User: The target is a carrier domain-containing protein from Streptomyces.

Target sequence: MTSSTGTPALNEDETRSKVYAIVGAMAPAGDATLTDDTELFADLAYDSLRLIELTLALEEGFGLGELAQERTATVTTLGDIVRLVTEVRRETEARRAEAGR

Starting minibinder sequence: SNLSPPEAAARENAMIWLALAITRGKSEEEVIEKIKKEGFTLEELDHVADLLEALDPRYKERFLEIKEKALKEIGQ

A model of the two together, with the target as the first chain:
């Protein structure tokens, strides 16, 4: 396998696009401009109920295992979510590689 | 209010996690263990019940049954 395997920039861009779609669809703001600096609470009016729903949507949307409590508790911006999902996806790929690919 | 922002955030995080355990269909045994280990107050358990009701009243019903069992095991 050559240099194209596991290219982080392409995976992160795809992750960002999908995160923005999921978070935007659940936000009351509609067509608000979404950037990595957009804040879930201050800009999009998320609360605890929406965080529960978002957590489940991200797990389902990306085919993740259960997201850890400490990882979801520290999330405040869209950029935080993109980093979290990117990290979890990379960890999942690393575990698959070790498990016997 | 009387709680510092970091303390209030930590309590809310613990309550969100308990609600997620119910929403994810975790076993009664797992949920009871989490209640025992985290040391939730009755007010916190009431808040979790409210979150679960907003998601689905059946989640609240199941949680209340598990809460009763957990409180009995703790000694009240």
């Amino acid at each position: 396998m050559t240099s194209s395997t596991g290219t982080p920039a392409l995976n992160e861009d795809e992750t960002r696009s999908k995160v923005y779609a999921i978070v935007g669809a659940m936000a009351p703001a509609g067509d608000a401009t979404l950037t990595d600096d957009t804040e879930l609470f201050a800009d999009l009016a998320y609360d605890s109920l929406r965080l529960i729903e978002l957590t489940l949507a991200l797990e389902e949307g990306f085919g993740l295992g259960e997201l850890a409590q400490e990882r979801t508790a520290t999330v405040t911006t869209l950029g935080d979510i993109v980093r979290l999902v990117t990290e979890v996806r990379r960890e999942t790929e690393a575990r698959r590689a070790e498990a016997g690919r | 209010s009387n709680l510092s922002p970091p303390e209030a955030a930590a309590r809310e995080n613990a309550m969100i996690w308990l609600a997620l355990a119910i929403t994810r269909g975790k076993s009664e045994e797992e949920v009871i263990e989490k209640i025992k280990k985290e040391g939730f107050t009755l007010e916190e358990l009431d808040h979790v019940a409210d979150l679960l009701e907003a998601l689905d009243p059946r989640y609240k019903e199941r949680f209340l049954e598990i809460k009763e069992k957990a409180l009995k095991e703790i000694g009240q």

All structures and effects on binding discussed here come from computation, not measurement.

The first step mutates the binder's Ala14 to Ser. What happens?

Advisor: Predicted binding is unchanged. Either side chain at this position in helix 1 only grazes the target's Gln69, so the added hydroxyl appears to contribute little. The starting design stays as the reference.

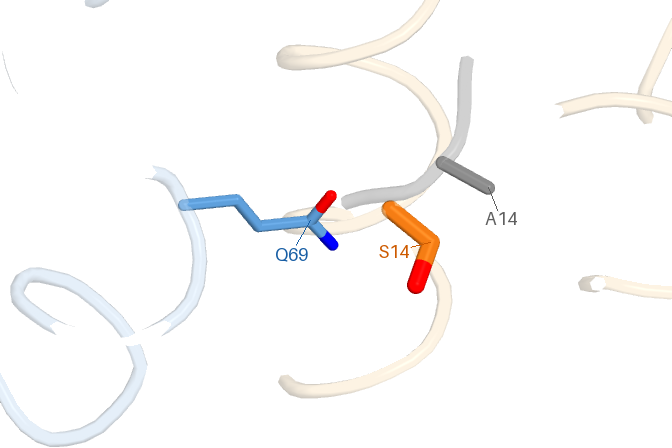
Ala14 to Ser beside target Gln69, with the old side chain in gray, the new one in orange and target residues in blue. Here and below, any dashes link polar atoms that lie close in one sampled model; the text goes by what most predictions agree on, which may be fewer bonds.

User: What about Ala14 to Glu together with Thr23 to Ala?

Advisor: Predicted affinity is higher, and this becomes the reference. The longer Glu14 hydrogen-bonds to the target's Gln69, while position 23, also in helix 1, just brushes target Leu56 before and after. The new bond is a plausible cause, but this step cannot separate the two mutations.

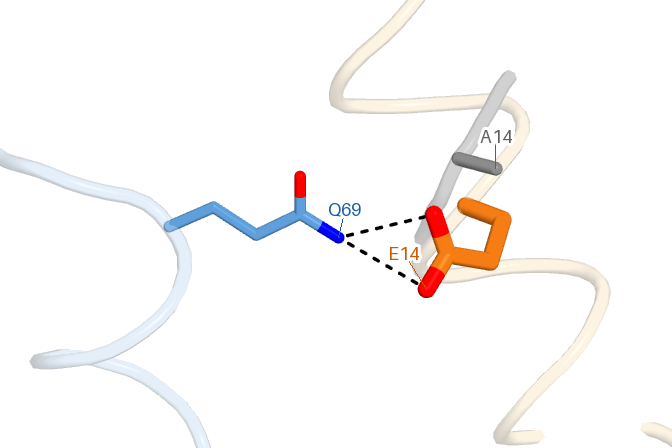
Ala14 to Glu, with target Gln69.

User: Next is Glu12 to Asp, in helix 1.

Advisor: It ranks about the same, so Glu12 stays. Glutamate hydrogen-bonds to and packs against the target's Ser48, whereas the shorter aspartate keeps the charge but has no stable contact. That suggests the Ser48 contact itself is dispensable.

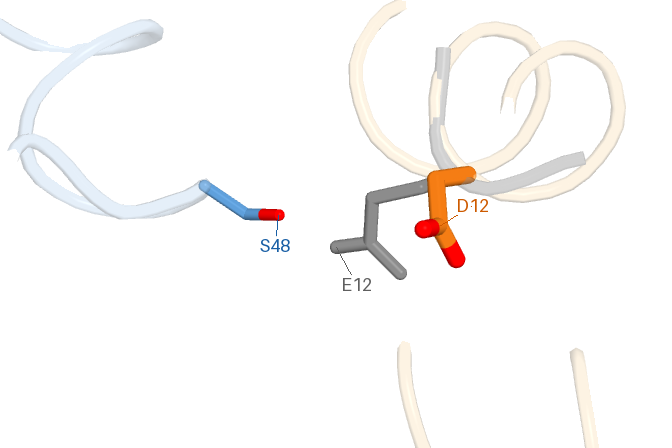
Glu12 to Asp, with target Ser48.

User: And Arg24 to Tyr?

Advisor: The modelled interaction gets much weaker. From helix 1, Arg24 forms a salt bridge with the target's Glu59, lies against its Glu66 and hydrogen-bonds to its Leu67 backbone. Tyrosine has no positive charge to offer this acidic patch. The binder takes a different pose, with Tyr24 against target Met26 and Glu53. The reference keeps arginine.

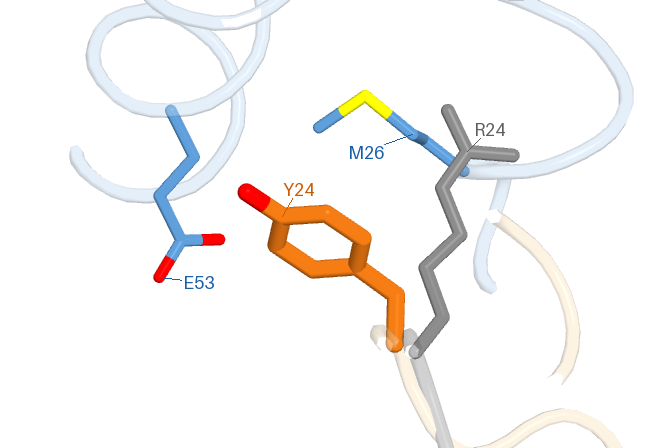
Arg24 to Tyr, with the old binder laid onto the new pose and target Met26 and Glu53 drawn.

User: How does the binder's Leu51 to Thr fare?

Advisor: It ranks worse and is dropped. This leucine in helix 3 rests against the target's Ser48, Leu49 and Ile52. Threonine, shorter and more polar, hardly reaches Leu49 and Ile52, and the binder's Glu12 also stops packing on Ser48. The likely cost is poorer coverage of a hydrophobic surface.

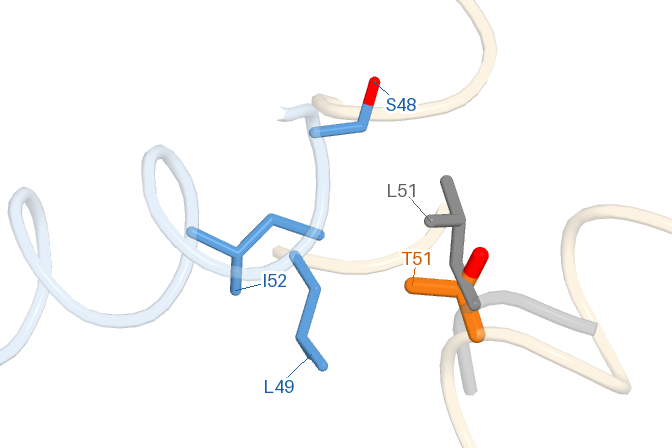
Binder Leu51 to Thr, with target Ser48, Leu49 and Ile52.

User: What do Glu12 to Arg and Glu14 to Gln do together?

Advisor: Predicted binding is reduced, so neither is kept. Arg12 leaves the target's Ser48 and lies against its Phe41, while Gln14 preserves the hydrogen bond to target Gln69. The charge reversal at position 12 is a suspect, though both mutations remove a negative charge and either could matter.

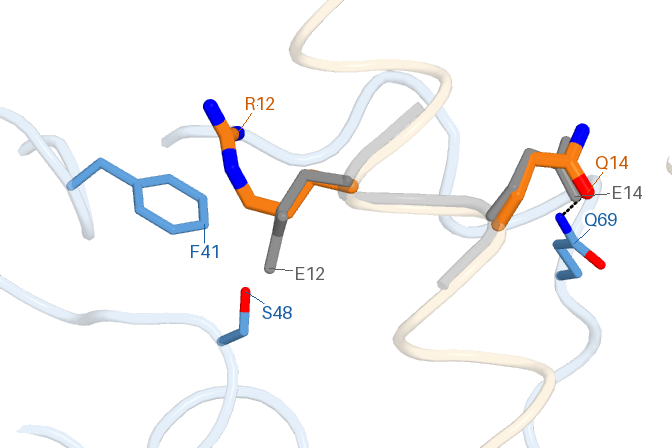
Glu12 to Arg and Glu14 to Gln, with target Phe41, Ser48 and Gln69.

User: What about Leu20 to Ala?

Advisor: Predicted affinity is far lower. Leu20 extends from helix 1 onto the target's Ile52, Thr55 and Leu56, and alanine retains only a faint contact with Ile52. The binder's Arg24 gains a salt bridge to target Glu66, but that apparently cannot make up for the lost nonpolar packing. Leucine stays.

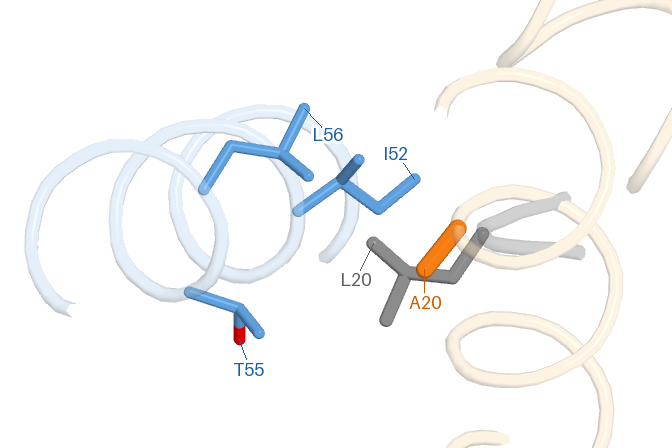
Leu20 to Ala, with target Ile52, Thr55 and Leu56.

User: And His47 to Thr, in helix 3?

Advisor: There is no real change in predicted binding, and the reference stands. His47 only skims the target's Ser48, and threonine makes no lasting contact, so there seems to be little to lose at this edge of the interface.

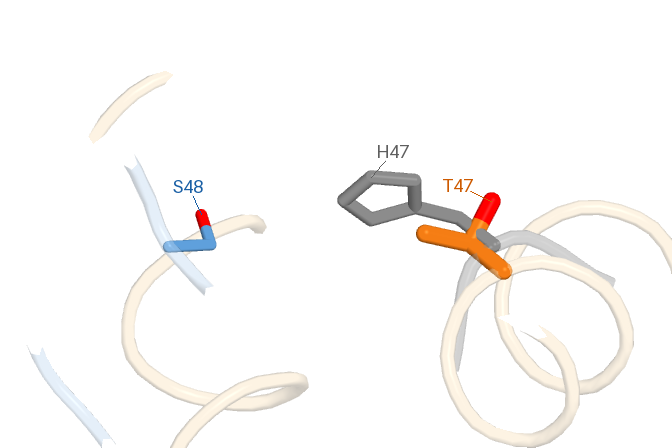
His47 to Thr, with target Ser48.

User: What does Glu12 to Arg do alone?

Advisor: It is predicted to impair binding and is not kept. Arginine loses the hydrogen bond to the target's Ser48 and scarcely meets that residue, and the binder's Lys34, in helix 2, loses its hydrogen bond to target Gln69. Since aspartate gives up the Ser48 contact at no cost, charge or bulk is a likelier explanation than that bond.

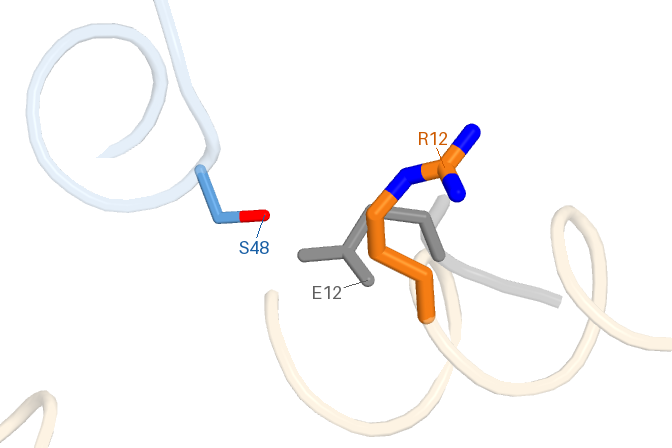
Glu12 to Arg, with target Ser48.

User: Next come Ile16 to Leu and Leu20 to Glu, both in helix 1.

Advisor: The pair ranks worse, leaving the reference as it is. Leu16 keeps isoleucine's packing on the target's Ser48 and Ile52 but loses target Leu51. Glu20 still lies on target Ile52 and Thr55 but loses Leu56, and it brings a charge to a largely nonpolar patch, which probably hurts.

Other contacts shift too. The binder's Asn13 gains contacts with target Gln69 and Ala73, while its Glu14 loses the Gln69 bond, its Glu12 the packing on Ser48 and its Trp17 the packing on Leu67. Neither mutation can be singled out.

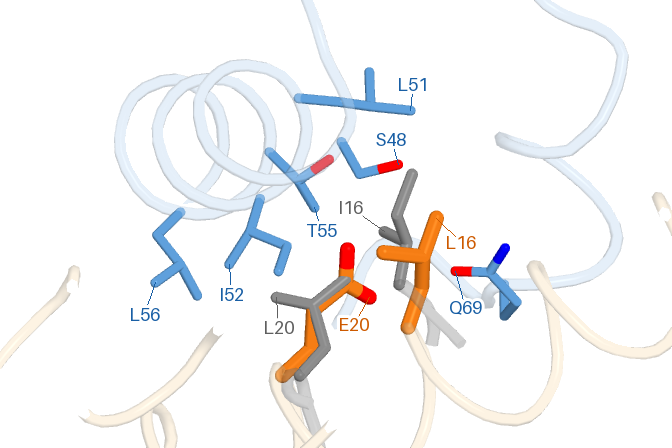
Ile16 to Leu and Leu20 to Glu, with target Ser48, Leu51, Ile52, Thr55, Leu56 and Gln69.

User: How about Ala23 to Ser?

Advisor: Predicted affinity holds steady, and alanine stays. Like threonine and alanine before it, serine makes only glancing contact with the target's Leu56, which suggests this position tolerates various small side chains.

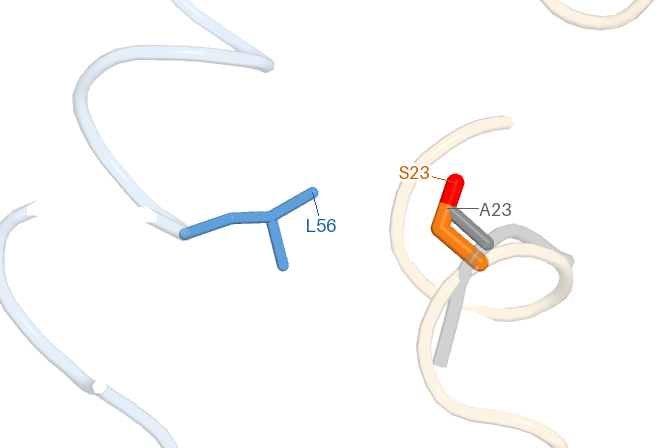
Ala23 to Ser, with target Leu56.

User: What happens with the binder's Leu20 to His and Leu55 to Met?

Advisor: Predicted binding is greatly reduced, and both are discarded. In the reference, Leu20 covers the target's Ile52, Thr55 and Leu56, and Leu55 in helix 3 covers its Leu49, Ile52 and Glu53. The mutant cannot be placed reliably, so its contacts are unknown. A polar ring at position 20 may suit that patch poorly, but methionine could contribute too.

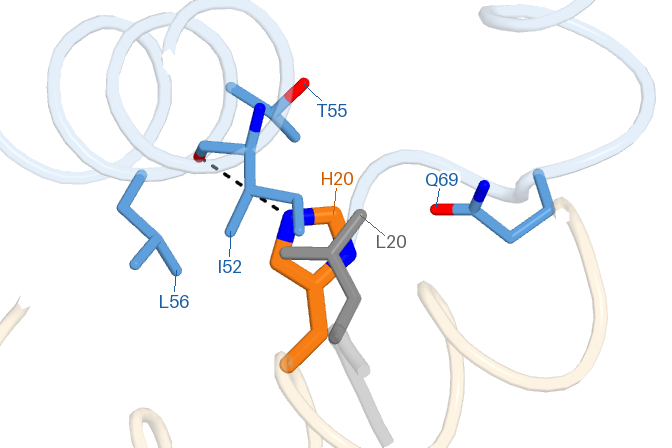
Leu20 to His, with target Ile52, Thr55, Leu56 and Gln69.

User: And Ile16 to Tyr with Leu20 to Val?

Advisor: This ranks far worse, so the reference is retained. Both original side chains pack around the target's Ile52, and the mutant's position on the target is too uncertain to interpret. Tyrosine might crowd the site and valine might fall short of it, but both ideas are conjecture.

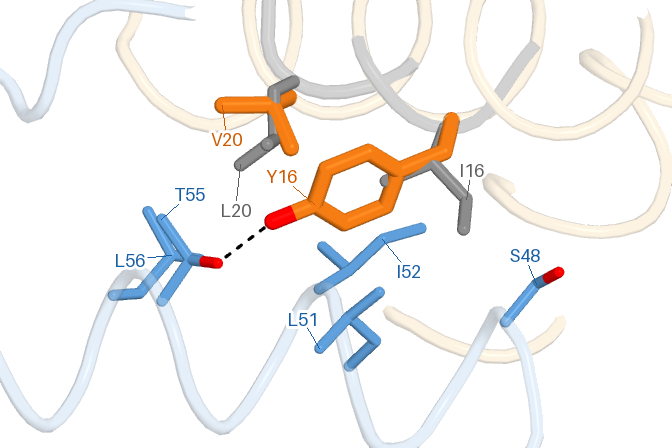
Ile16 to Tyr and Leu20 to Val, with target Ser48, Leu51, Ile52, Thr55 and Leu56.

User: What about Lys26 to Arg?

Advisor: The modelled interaction is about as strong as before, and lysine stays. From the loop after helix 1, either side chain forms a salt bridge with the target's Glu66, so the two positive residues look interchangeable.

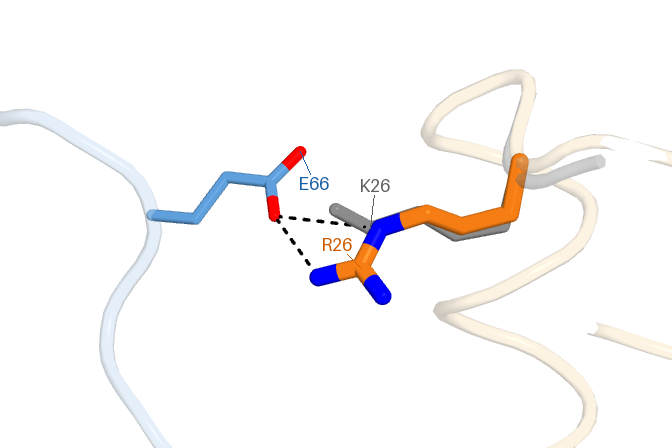
Lys26 to Arg, with target Glu66.

User: How does Glu12 to His do?

Advisor: Predicted affinity drops sharply, and the mutation is rejected. Histidine hydrogen-bonds to and packs against the target's Ser48 just as glutamate does, so the contacts do not explain the result. Taken with aspartate and arginine, it suggests a preference for negative charge here.

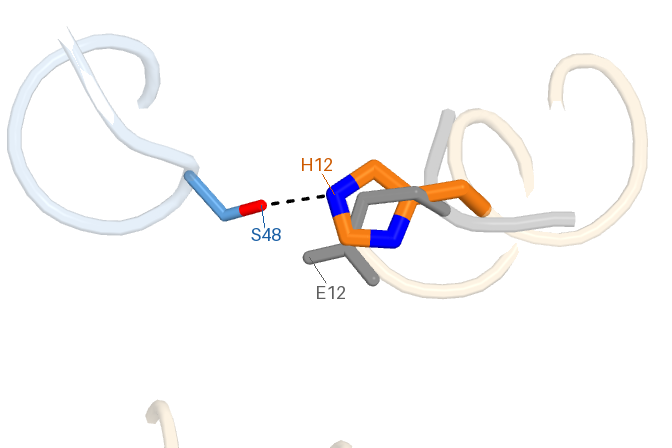
Glu12 to His, with target Ser48.

User: And Trp17 to His, in helix 1?

Advisor: Predicted binding is improved, making this the new reference. Tryptophan spreads over the target's Leu67, Ala68, Gln69 and Thr72. The smaller histidine gives up Leu67 and Ala68, still packs on Gln69, and hydrogen-bonds to Thr72. This polar part of the target seems to reward a well-placed hydrogen bond more than a broad ring.

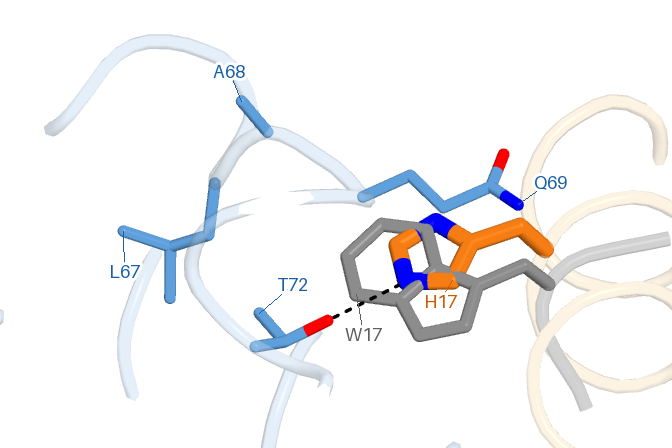
Trp17 to His, with target Leu67, Ala68, Gln69 and Thr72.

User: What does Arg24 to Leu do?

Advisor: It is predicted to impair binding severely, so arginine stays. Leucine packs on the target's Leu56 but forfeits the salt bridges to its Glu59 and Glu66 and the bond to its Leu67 backbone. The binder's His17 shifts from target Gln69 to Ala73, and its Glu14 and Lys34 lose their bonds to Gln69. As with tyrosine, an uncharged side chain seems unable to anchor this end of the interface.

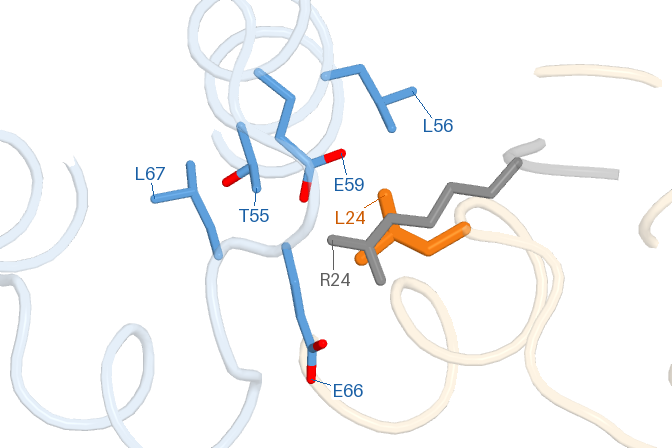
Arg24 to Leu, with target Thr55, Leu56, Glu59, Glu66 and Leu67.

User: And Asn13 to His, in helix 1?

Advisor: The modelled interaction gets stronger, and this becomes the reference. Asparagine simply rests on the target's Ala73. Histidine keeps that contact, packs on target Thr72, and hydrogen-bonds to both Thr72 and the Gln69 backbone. A ring that can both donate and accept hydrogen bonds plausibly fits well here, outweighing the binder's Ile16 losing contact with target Leu51.

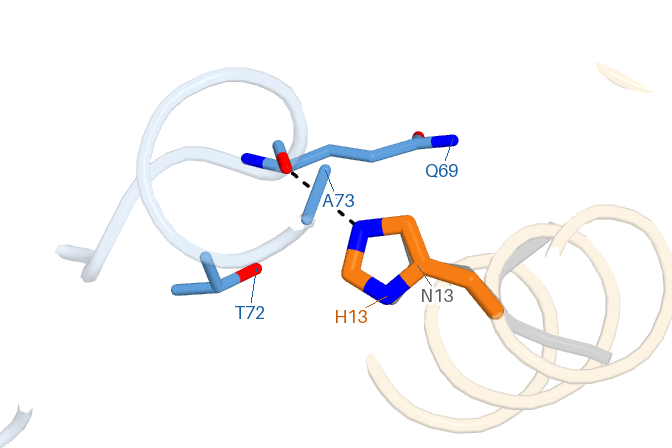
Asn13 to His, with target Gln69, Thr72 and Ala73.

User: Which design is best overall, and what does this target want from a binder?

Advisor: The best carries Asn13 to His, Ala14 to Glu, Trp17 to His and Thr23 to Ala. It ranks far better than the start, and its interface is predicted with confidence.

Final sequence: SNLSPPEAAAREHEMIHLALAIARGKSEEEVIEKIKKEGFTLEELDHVADLLEALDPRYKERFLEIKEKALKEIGQ

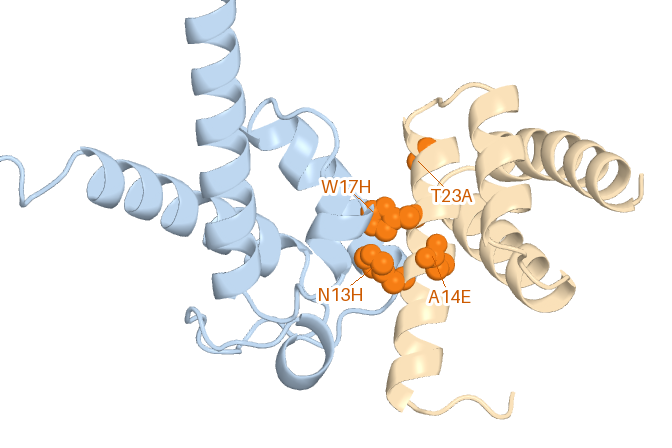
The final complex, with the target in pale blue, the binder in pale orange and side chains that differ from the start as orange spheres.

The predictions favor aliphatic side chains over the target's Leu49, Ile52 and Leu56, supplied by the binder's Ile16, Leu20, Leu51 and Leu55. The evidence is clearest for Leu20 and Leu51, since the other two change only in paired mutations.

Around the target's Gln69 and Thr72, they favor hydrogen-bonding side chains: histidines at binder positions 13 and 17, and possibly glutamate at 14. The target's Glu59 and Glu66 call for positive charge, with arginine at binder position 24 and lysine or arginine at 26. Binder position 12 does best with an acidic residue, while 23 and 47 tolerate the substitutions tried.

The changes to avoid, going by the predictions, are shrinking the binder's Leu20 or Leu51, replacing its Arg24 with an uncharged residue, and putting arginine or histidine at position 12.